# Editing a nanobody against a YugN-like family protein

Target, a YugN-like family protein: MKFEESGIEGLTADLNRLDDIMENEGFVRAGQWDYERVTYDRKFDMVEGRFYLRVFGYAIEGDVGARRAVIKLMTPLLGKYYYPHGVEYGEDEHFPPQLLKTSKTVLNSIKEKVSALEV

Starting nanobody, numbered sequentially along its chain: QVQLQESGGGLVQAGGSLRLSCAVSGITSKIEFEYWYRQAPGKQRELVAIIIRGNGPLYADSAKGRFTISRDNTKNTVYLQMDNLKPEDTAVYYCNAVDTVGFYWGQGTQVTVSS

Co-folded model of the target and the binder:
Amino acid sequence: MKFEESGIEGLTADLNRLDDIMENEGFVRAGQWDYERVTYDRKFDMVEGRFYLRVFGYAIEGDVGARRAVIKLMTPLLGKYYYPHGVEYGEDEHFPPQLLKTSKTVLNSIKEKVSALEV
Amino acid sequence: QVQLQESGGGLVQAGGSLRLSCAVSGITSKIEFEYWYRQAPGKQRELVAIIIRGNGPLYADSAKGRFTISRDNTKNTVYLQMDNLKPEDTAVYYCNAVDTVGFYWGQGTQVTVSS
């Protein structure tokens, strides 16, 4: 699922400040990384299953390993985990209504915090 | 191990079109995402597009409205259709795949857009 109306796509922020915002919103960096992109995941364990809200972006100045980098954010994703295959983000996935509400609230909080820092 | 081979680059006049291909082989685990990146001389490598299985693609601002990423699952091949090409699109184009264990890069294909 995509959150095309979240207002997050295209926002920019310094990587260190973005890391602080995302950590405070309960996100962790994905275990896989490179110098060109950053991925933040927030896990939701529910009766209906395990879900991930993903916020990710790419470097437009510097790189992810540098002392200073500027990240441009992309459209956030919501997906369901299917053991052992991983997370499915497809349009056919169904999500608990409460998870959708929580996800939109979290994304709006991120939008407000990142917009205040936009470089 | 996963191997990526780009093809379809070349010289094209401004306003023209090219279709890049990325053949993906050696798949041992689920590929979660497939990407196109590009790097112009003297510039940082930049994102162009992402393909997500079972969902629509995502594009960087520079690619929106002109480029289309797609996948043929029977051939395990990712495509980048590039239309209305501009000299600013001149770069080496790389495909990239991500699975549960790592990142895999192709060797790149040169695209040159003349004015």
């Amino acid at each position: 699922m995509k959150f095309e109306e979240s207002g997050i796509e295209g926002l920019t922020a310094d990587l260190n400040r973005l890391d602080d915002i995302m950590e405070n919103e309960g996100f962790v960096r994905a275990g896989q990384w490179d110098y060109e992109r950053v991925t933040y995941d927030r896990k939701f364990d529910m009766v209906e299953g395990r879900f991930y809200l993903r916020v990710f972006g790419y470097a437009i100045e510097g790189d992810v390993g540098a002392r200073r980098a500027v990240i441009k954010l992309m459209t956030p994703l919501l997906g369901k985990y299917y053991y052992p295959h991983g997370v499915e983000y497809g349009e056919d996935e169904h999500f608990p209504p409460q998870l959708l509400k929580t996800s939109k609230t979290v994304l709006n909080s991120i939008k407000e915090k990142v917009s205040a820092l936009e470089v | 191990q996963v191997q990526l081979q780009e093809s379809g680059g070349g010289l094209v006049q401004a306003g023209g079109s090219l279709r890049l291909s990325c053949a993906v082989s050696g798949i041992t685990s689920k590929i979660e995402f497939e990407y196109w990146y590009r790097q112009a001389p003297g510039k940082q490598r930049e994102l162009v597009a992402i393909i997500i299985r079972g969902n629509g693609p995502l594009y960087a601002d520079s690619a929106k409205g002109r480029f289309t990423i797609s996948r043929d699952n029977t051939k395990n091949t990712v495509y980048l259709q590039m239309d209305n090409l501009k000299p600013e699109d001149t770069a080496v184009y790389y495909c990239n795949a991500v699975d549960t264990v790592g990142f895999y890069w192709g060797q790149g294909t040169q695209v040159t857009v003349s004015s």

All structures and all effects of edits were predicted computationally, not measured.

## Lys30→Arg/Arg53→Tyr

In the binder, CDR1 Lys30 lay against target His85 and formed a salt bridge with Glu88, while CDR2 Arg53 grazed target Gly90. These edits were expected to weaken the complex. No reliable pose emerged to explain why, and the starting design remained the parent, the best design so far.

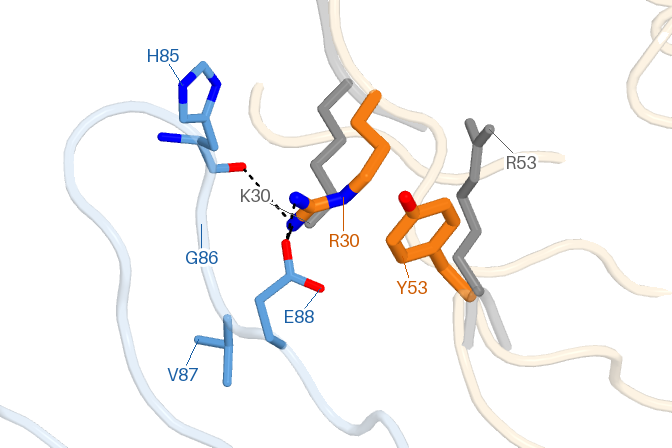
Lys30→Arg/Arg53→Tyr near target His85 and Glu88, with old side chains gray, new ones orange and target residues blue. Here and below, any dashes link polar atoms that lie close in one sampled model; only those that persist from model to model count as bonds in the text.

## Tyr35→Lys/Ile50→Val

CDR1 Tyr35 rested on target Arg37, and CDR2 Ile50 on target Phe56 and Met74. Against the parent, this candidate lowered predicted affinity and was dropped. Its pose was uncertain, but lysine might have repelled Arg37, and valine offered less hydrophobic surface.

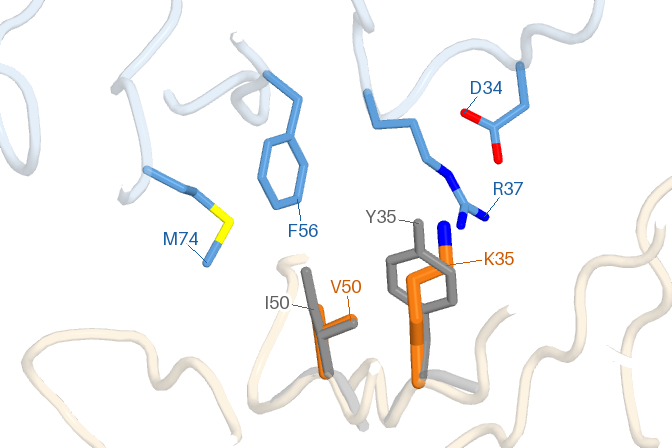
Tyr35→Lys/Ile50→Val laid onto the parent's pose, near target Arg37, Phe56 and Met74.

## Phe33→Met/Phe103→Asp

CDR1 Phe33 contacted target Arg54, Leu77 and Tyr89; CDR3 Phe103 contacted target Gln32 and Trp33. In modelled binding, this was a step backward, so the parent stayed. Losing two rings may have cost packing, though no dependable structure showed it.

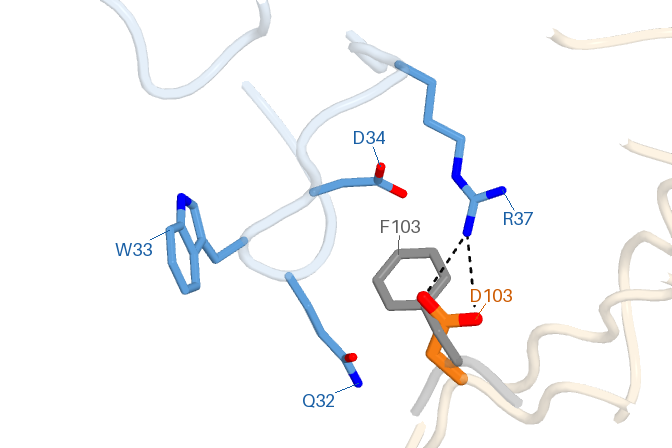
Phe103→Asp near target Gln32 and Trp33.

## Lys30→Arg/Ile31→Trp

In CDR1, Lys30 paired with target Glu88, while Ile31 had no consistent partner. The edits were expected to strengthen the complex, and the candidate became the parent. Arg30 kept the salt bridge and added packing against Glu88; Trp31 made no steady contact. Arg30 had also appeared in a losing candidate, so its contribution remained unclear.

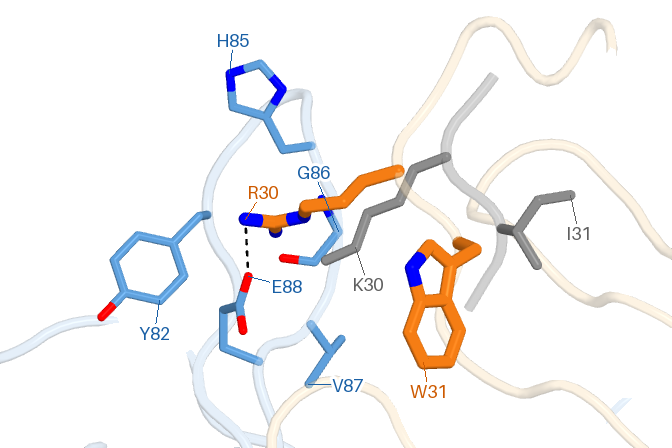
Lys30→Arg/Ile31→Trp near target Tyr82, His85 and Glu88.

## Gly54→Val/Phe103→Tyr

CDR2 Gly54 shared a backbone hydrogen bond with target Glu91, and binder Phe103 leaned on target Trp33. Relative to the parent, predicted affinity fell sharply, and neither edit was kept. The pose was unresolved; branched valine may have fitted the loop less easily than flexible glycine.

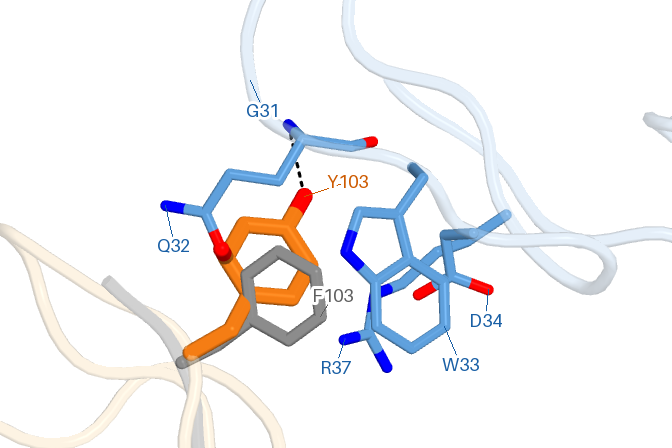
Phe103→Tyr near target Trp33 and Asp34.

## Arg53→Lys/Tyr59→Asn

In CDR2, Arg53 now formed a salt bridge with target Glu88, and Tyr59 brushed target Met74. For predicted binding, this was a large setback, and the parent stood. Lysine preserved the charge and little contact was at stake at 59, so without a reliable pose the loss went unexplained.

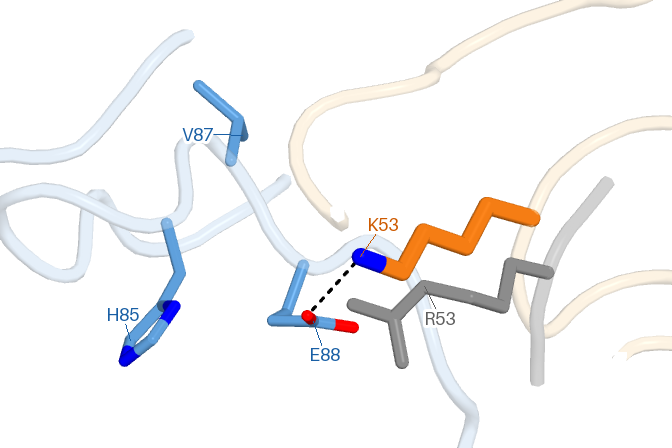
Arg53→Lys near target His85 and Glu88.

## Tyr59→Phe/Val98→Asp

Binder Tyr59 and CDR3 Val98 only skimmed target Met74 and Arg37, respectively. The pair was expected to stabilize the complex and was carried forward. Both contacts stayed marginal, although aspartate plausibly complemented Arg37's charge. Elsewhere, binder Phe33 reached target Phe56 and framework Tyr37 hydrogen-bonded to target Asp34, while binder Leu58 lost some packing.

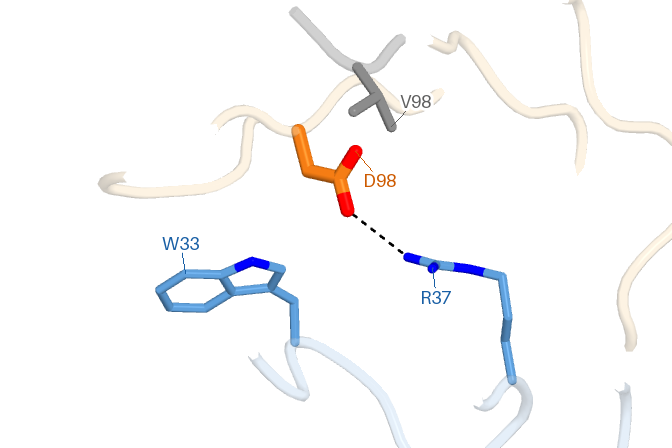
Val98→Asp near target Trp33 and Arg37.

## Phe33→His/Phe59→Tyr

Binder Phe33 sat among target Arg54, Phe56, Leu77 and Tyr89, while binder Phe59 grazed target Met74. With the parent as baseline, modelled affinity dropped steeply, and the candidate was discarded. His33 hydrogen-bonded to Arg54 and retained Tyr89 but lost Phe56 and Leu77. A polar ring probably suited this largely hydrophobic patch poorly, though the reversion at 59 was not tested separately.

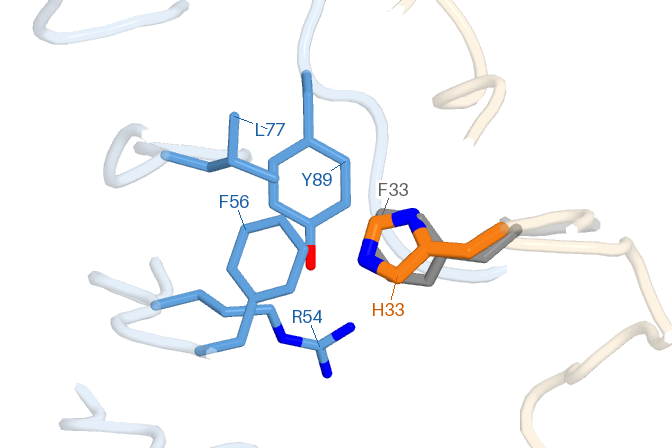
Phe33→His among target Arg54, Phe56, Leu77 and Tyr89.

## Arg53→Tyr/Asp98→Trp

Binder Arg53 paired with target Glu88, and binder Asp98 lay at the edge of target Arg37. These edits were expected to weaken the complex greatly and were not retained. The pose was unreliable, but removing two complementary charges for bulky rings was a plausible cause.

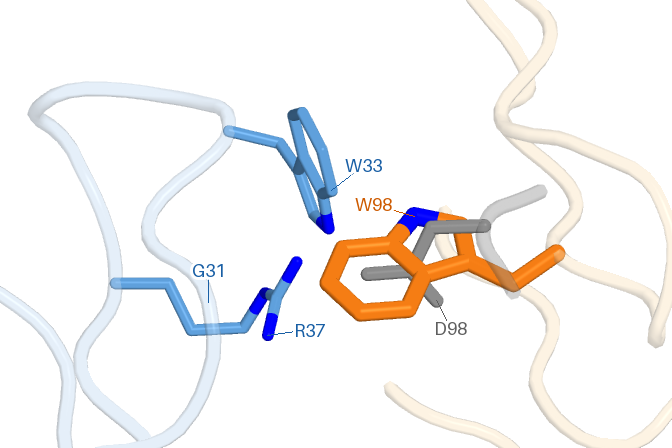
Asp98→Trp laid onto the parent's pose, near target Trp33 and Arg37.

## Leu58→Ile/Phe59→Leu

CDR2 Leu58 touched target Lys2 and Met74, which its neighbor Phe59 scarcely reached. In predicted binding, the candidate fell far behind the parent and was dropped. It could not be placed with confidence; branching closer to the backbone at 58 might have disturbed the fit.

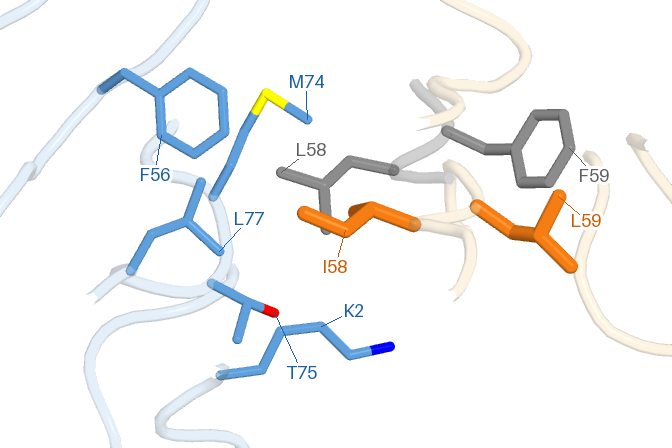
Leu58→Ile/Phe59→Leu near target Lys2, Phe56 and Met74.

## Leu58→Gln/Gly102→Glu

Binder Leu58 lay against target Lys2 and Met74, whereas CDR3 Gly102 had no stable contact. A much weaker complex was predicted, so the parent remained. Gln58 contacted target Met74 and hydrogen-bonded to the Thr75 backbone, and Glu102 brushed target Gln32. The new bond apparently could not offset losses elsewhere, including binder Phe33's packing with target Phe56.

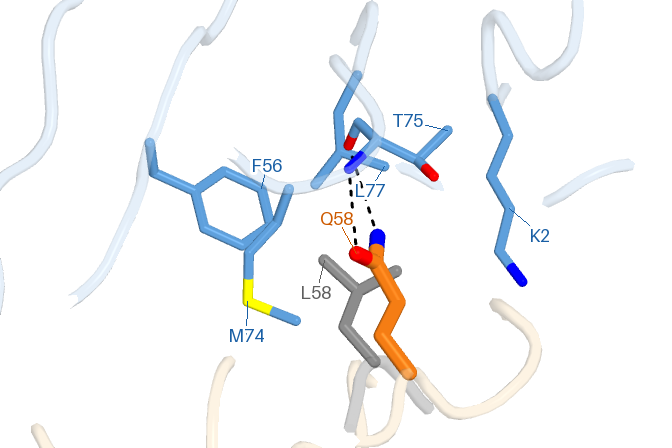
Leu58→Gln near target Met74 and Thr75.

## Asn55→Gly/Phe103→Ser

CDR2 Asn55 touched target Lys2 and Glu91 and hydrogen-bonded to the Tyr89 backbone; binder Phe103 met target Trp33. Compared with the parent, predicted affinity was far lower, and both edits were discarded. Ser103 still reached Trp33, but Gly55 made only glancing contacts and binder Gly56 lost its backbone bond to Lys2, suggesting a loosened CDR2.

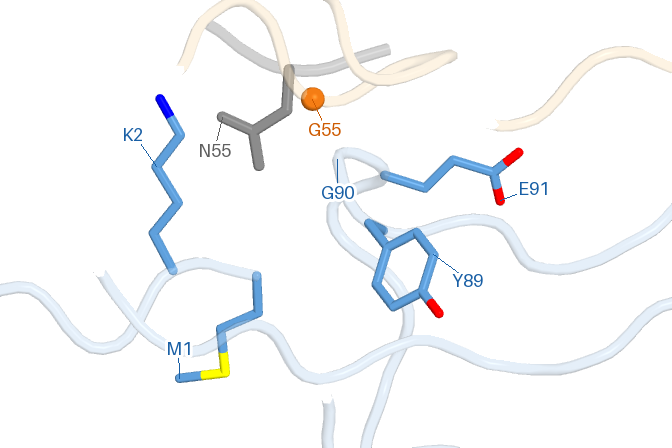
Asn55→Gly near target Lys2, Tyr89 and Glu91.

## Ile52→Ala/Gly56→Val

In CDR2, Ile52 rested on target Leu77, and the Gly56 backbone hydrogen-bonded to target Lys2. In modelled binding, this candidate improved on the parent and replaced it. Ala52 and Val56 both met target Tyr89, Val56 also lay against Lys2, and binder Arg53 gained a backbone hydrogen bond with Tyr89. Redistributing bulk may have let the loop settle around that tyrosine.

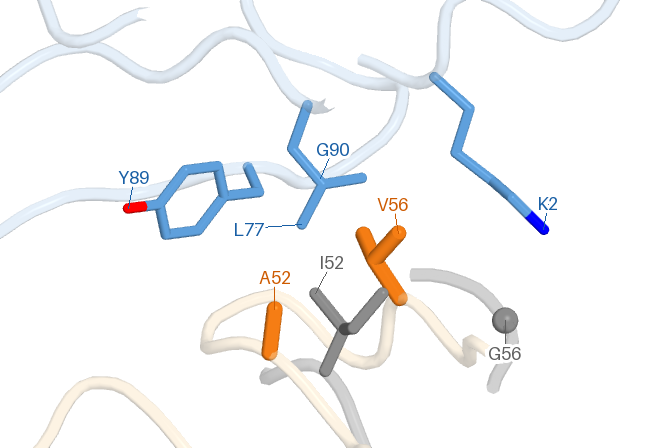
Ile52→Ala/Gly56→Val near target Lys2, Leu77 and Tyr89.

## Arg53→Thr/Val56→Thr

Binder Arg53 engaged target His85, Glu88 and the Tyr89 backbone, while binder Val56 covered target Lys2 and Tyr89. The edits were expected to weaken the complex severely and were dropped. The binder adopted a different pose, with Thr53 grazing target Leu77 and Tyr89 and Thr56 lacking a steady partner. Threonine's hydroxyl may have been unwelcome where valine had packed.

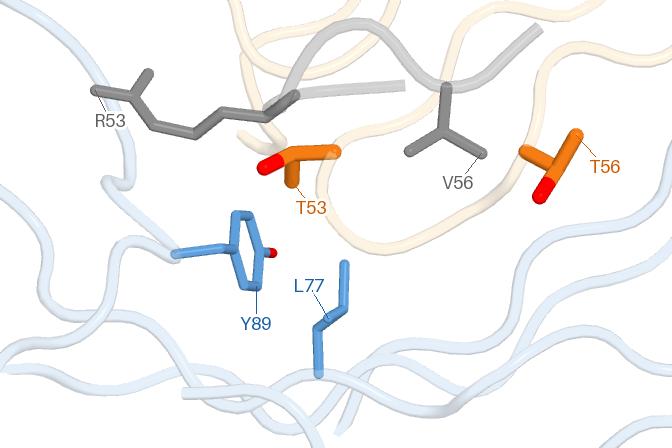
Arg53→Thr/Val56→Thr near target Leu77 and Tyr89, with the parent laid onto the candidate's pose.

## Ile50→Val/Gly54→Asp

Binder Ile50 contacted target Phe56 and Met74, and binder Gly54 skimmed target Glu88 and Gly90. Against the parent, computed affinity fell heavily, so neither edit survived. In a shifted pose, Val50 lost Phe56. Asp54 hydrogen-bonded to the target backbone but sat beside Glu88, which lost its salt bridge to binder Arg53. Charge repulsion and poorer packing may both have contributed.

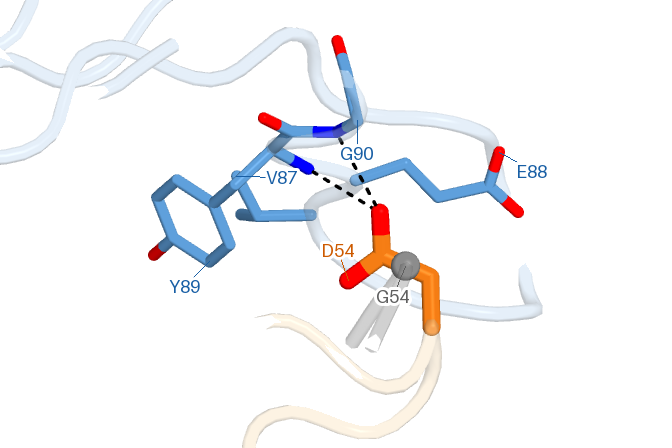
Gly54→Asp near target Glu88, Tyr89 and Gly90.

## Arg53→Pro/Phe103→Asn

Binder Arg53 still held target His85, Glu88 and Tyr89, and binder Phe103 lay across target Trp33, Asp34 and Arg37. For predicted binding, this was an improvement, and both edits were kept. Pro53 gave up the salt bridge but preserved the backbone bond with Tyr89 and packed against it; Asn103 only brushed Asp34. Binder Trp31 now reached target Tyr82, His85 and Gly86. Proline may have stiffened CDR2 and made room for that tryptophan, though neither edit was tested alone.

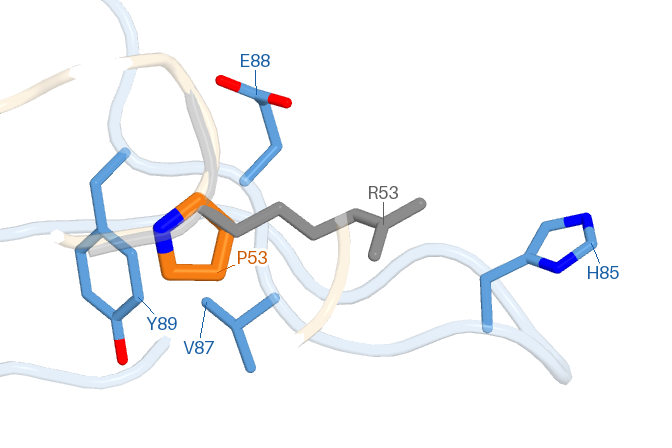
Arg53→Pro near target His85, Glu88 and Tyr89.

## The resulting design

That candidate was the best overall, predicted to bind far better than the start. It carried Lys30→Arg/Ile31→Trp, Tyr59→Phe/Val98→Asp, Ile52→Ala/Gly56→Val and Arg53→Pro/Phe103→Asn.

Final sequence: QVQLQESGGGLVQAGGSLRLSCAVSGITSRWEFEYWYRQAPGKQRELVAIIAPGNVPLFADSAKGRFTISRDNTKNTVYLQMDNLKPEDTAVYYCNADDTVGNYWGQGTQVTVSS

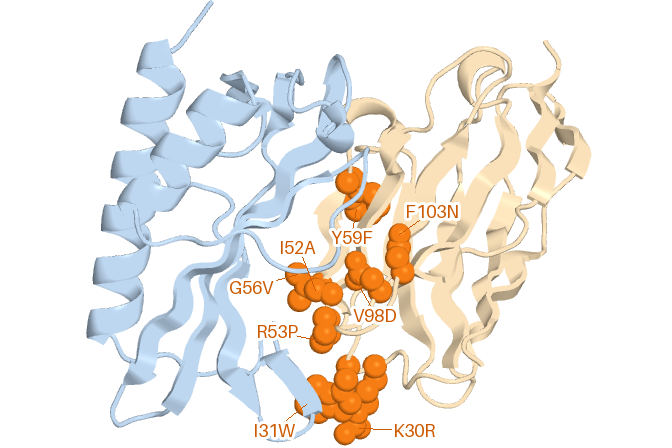
The final complex, target pale blue and binder pale orange, with side chains that differ from the start as orange spheres.

## What this target wants from a binder

Because edits came in pairs, preferences at single positions remained inferences. The predictions favored aromatic CDR1 residues: Trp31 against the target's Tyr82–Val87 stretch, Phe33 against target Phe56 and Tyr89, and Tyr35 against target Arg37. In CDR2, they favored aliphatic Ile50 and Leu58 over target Phe56, Met74 and Leu77, and compact Ala52, Pro53 and Val56 around target Tyr89, with glycine at 54.

Complementary charges completed the modelled interface, with binder Arg45, Asp61, Lys64 and Asp98 pairing with target Glu36, Lys72, Glu9 and Arg37, respectively. Neither a salt bridge from binder position 53 nor a ring at 103 was ultimately needed. The predictions disfavored candidates that put polar side chains at binder positions 33, 56 or 58, lysine at 35, a shorter side chain at 50, or valine or aspartate at 54.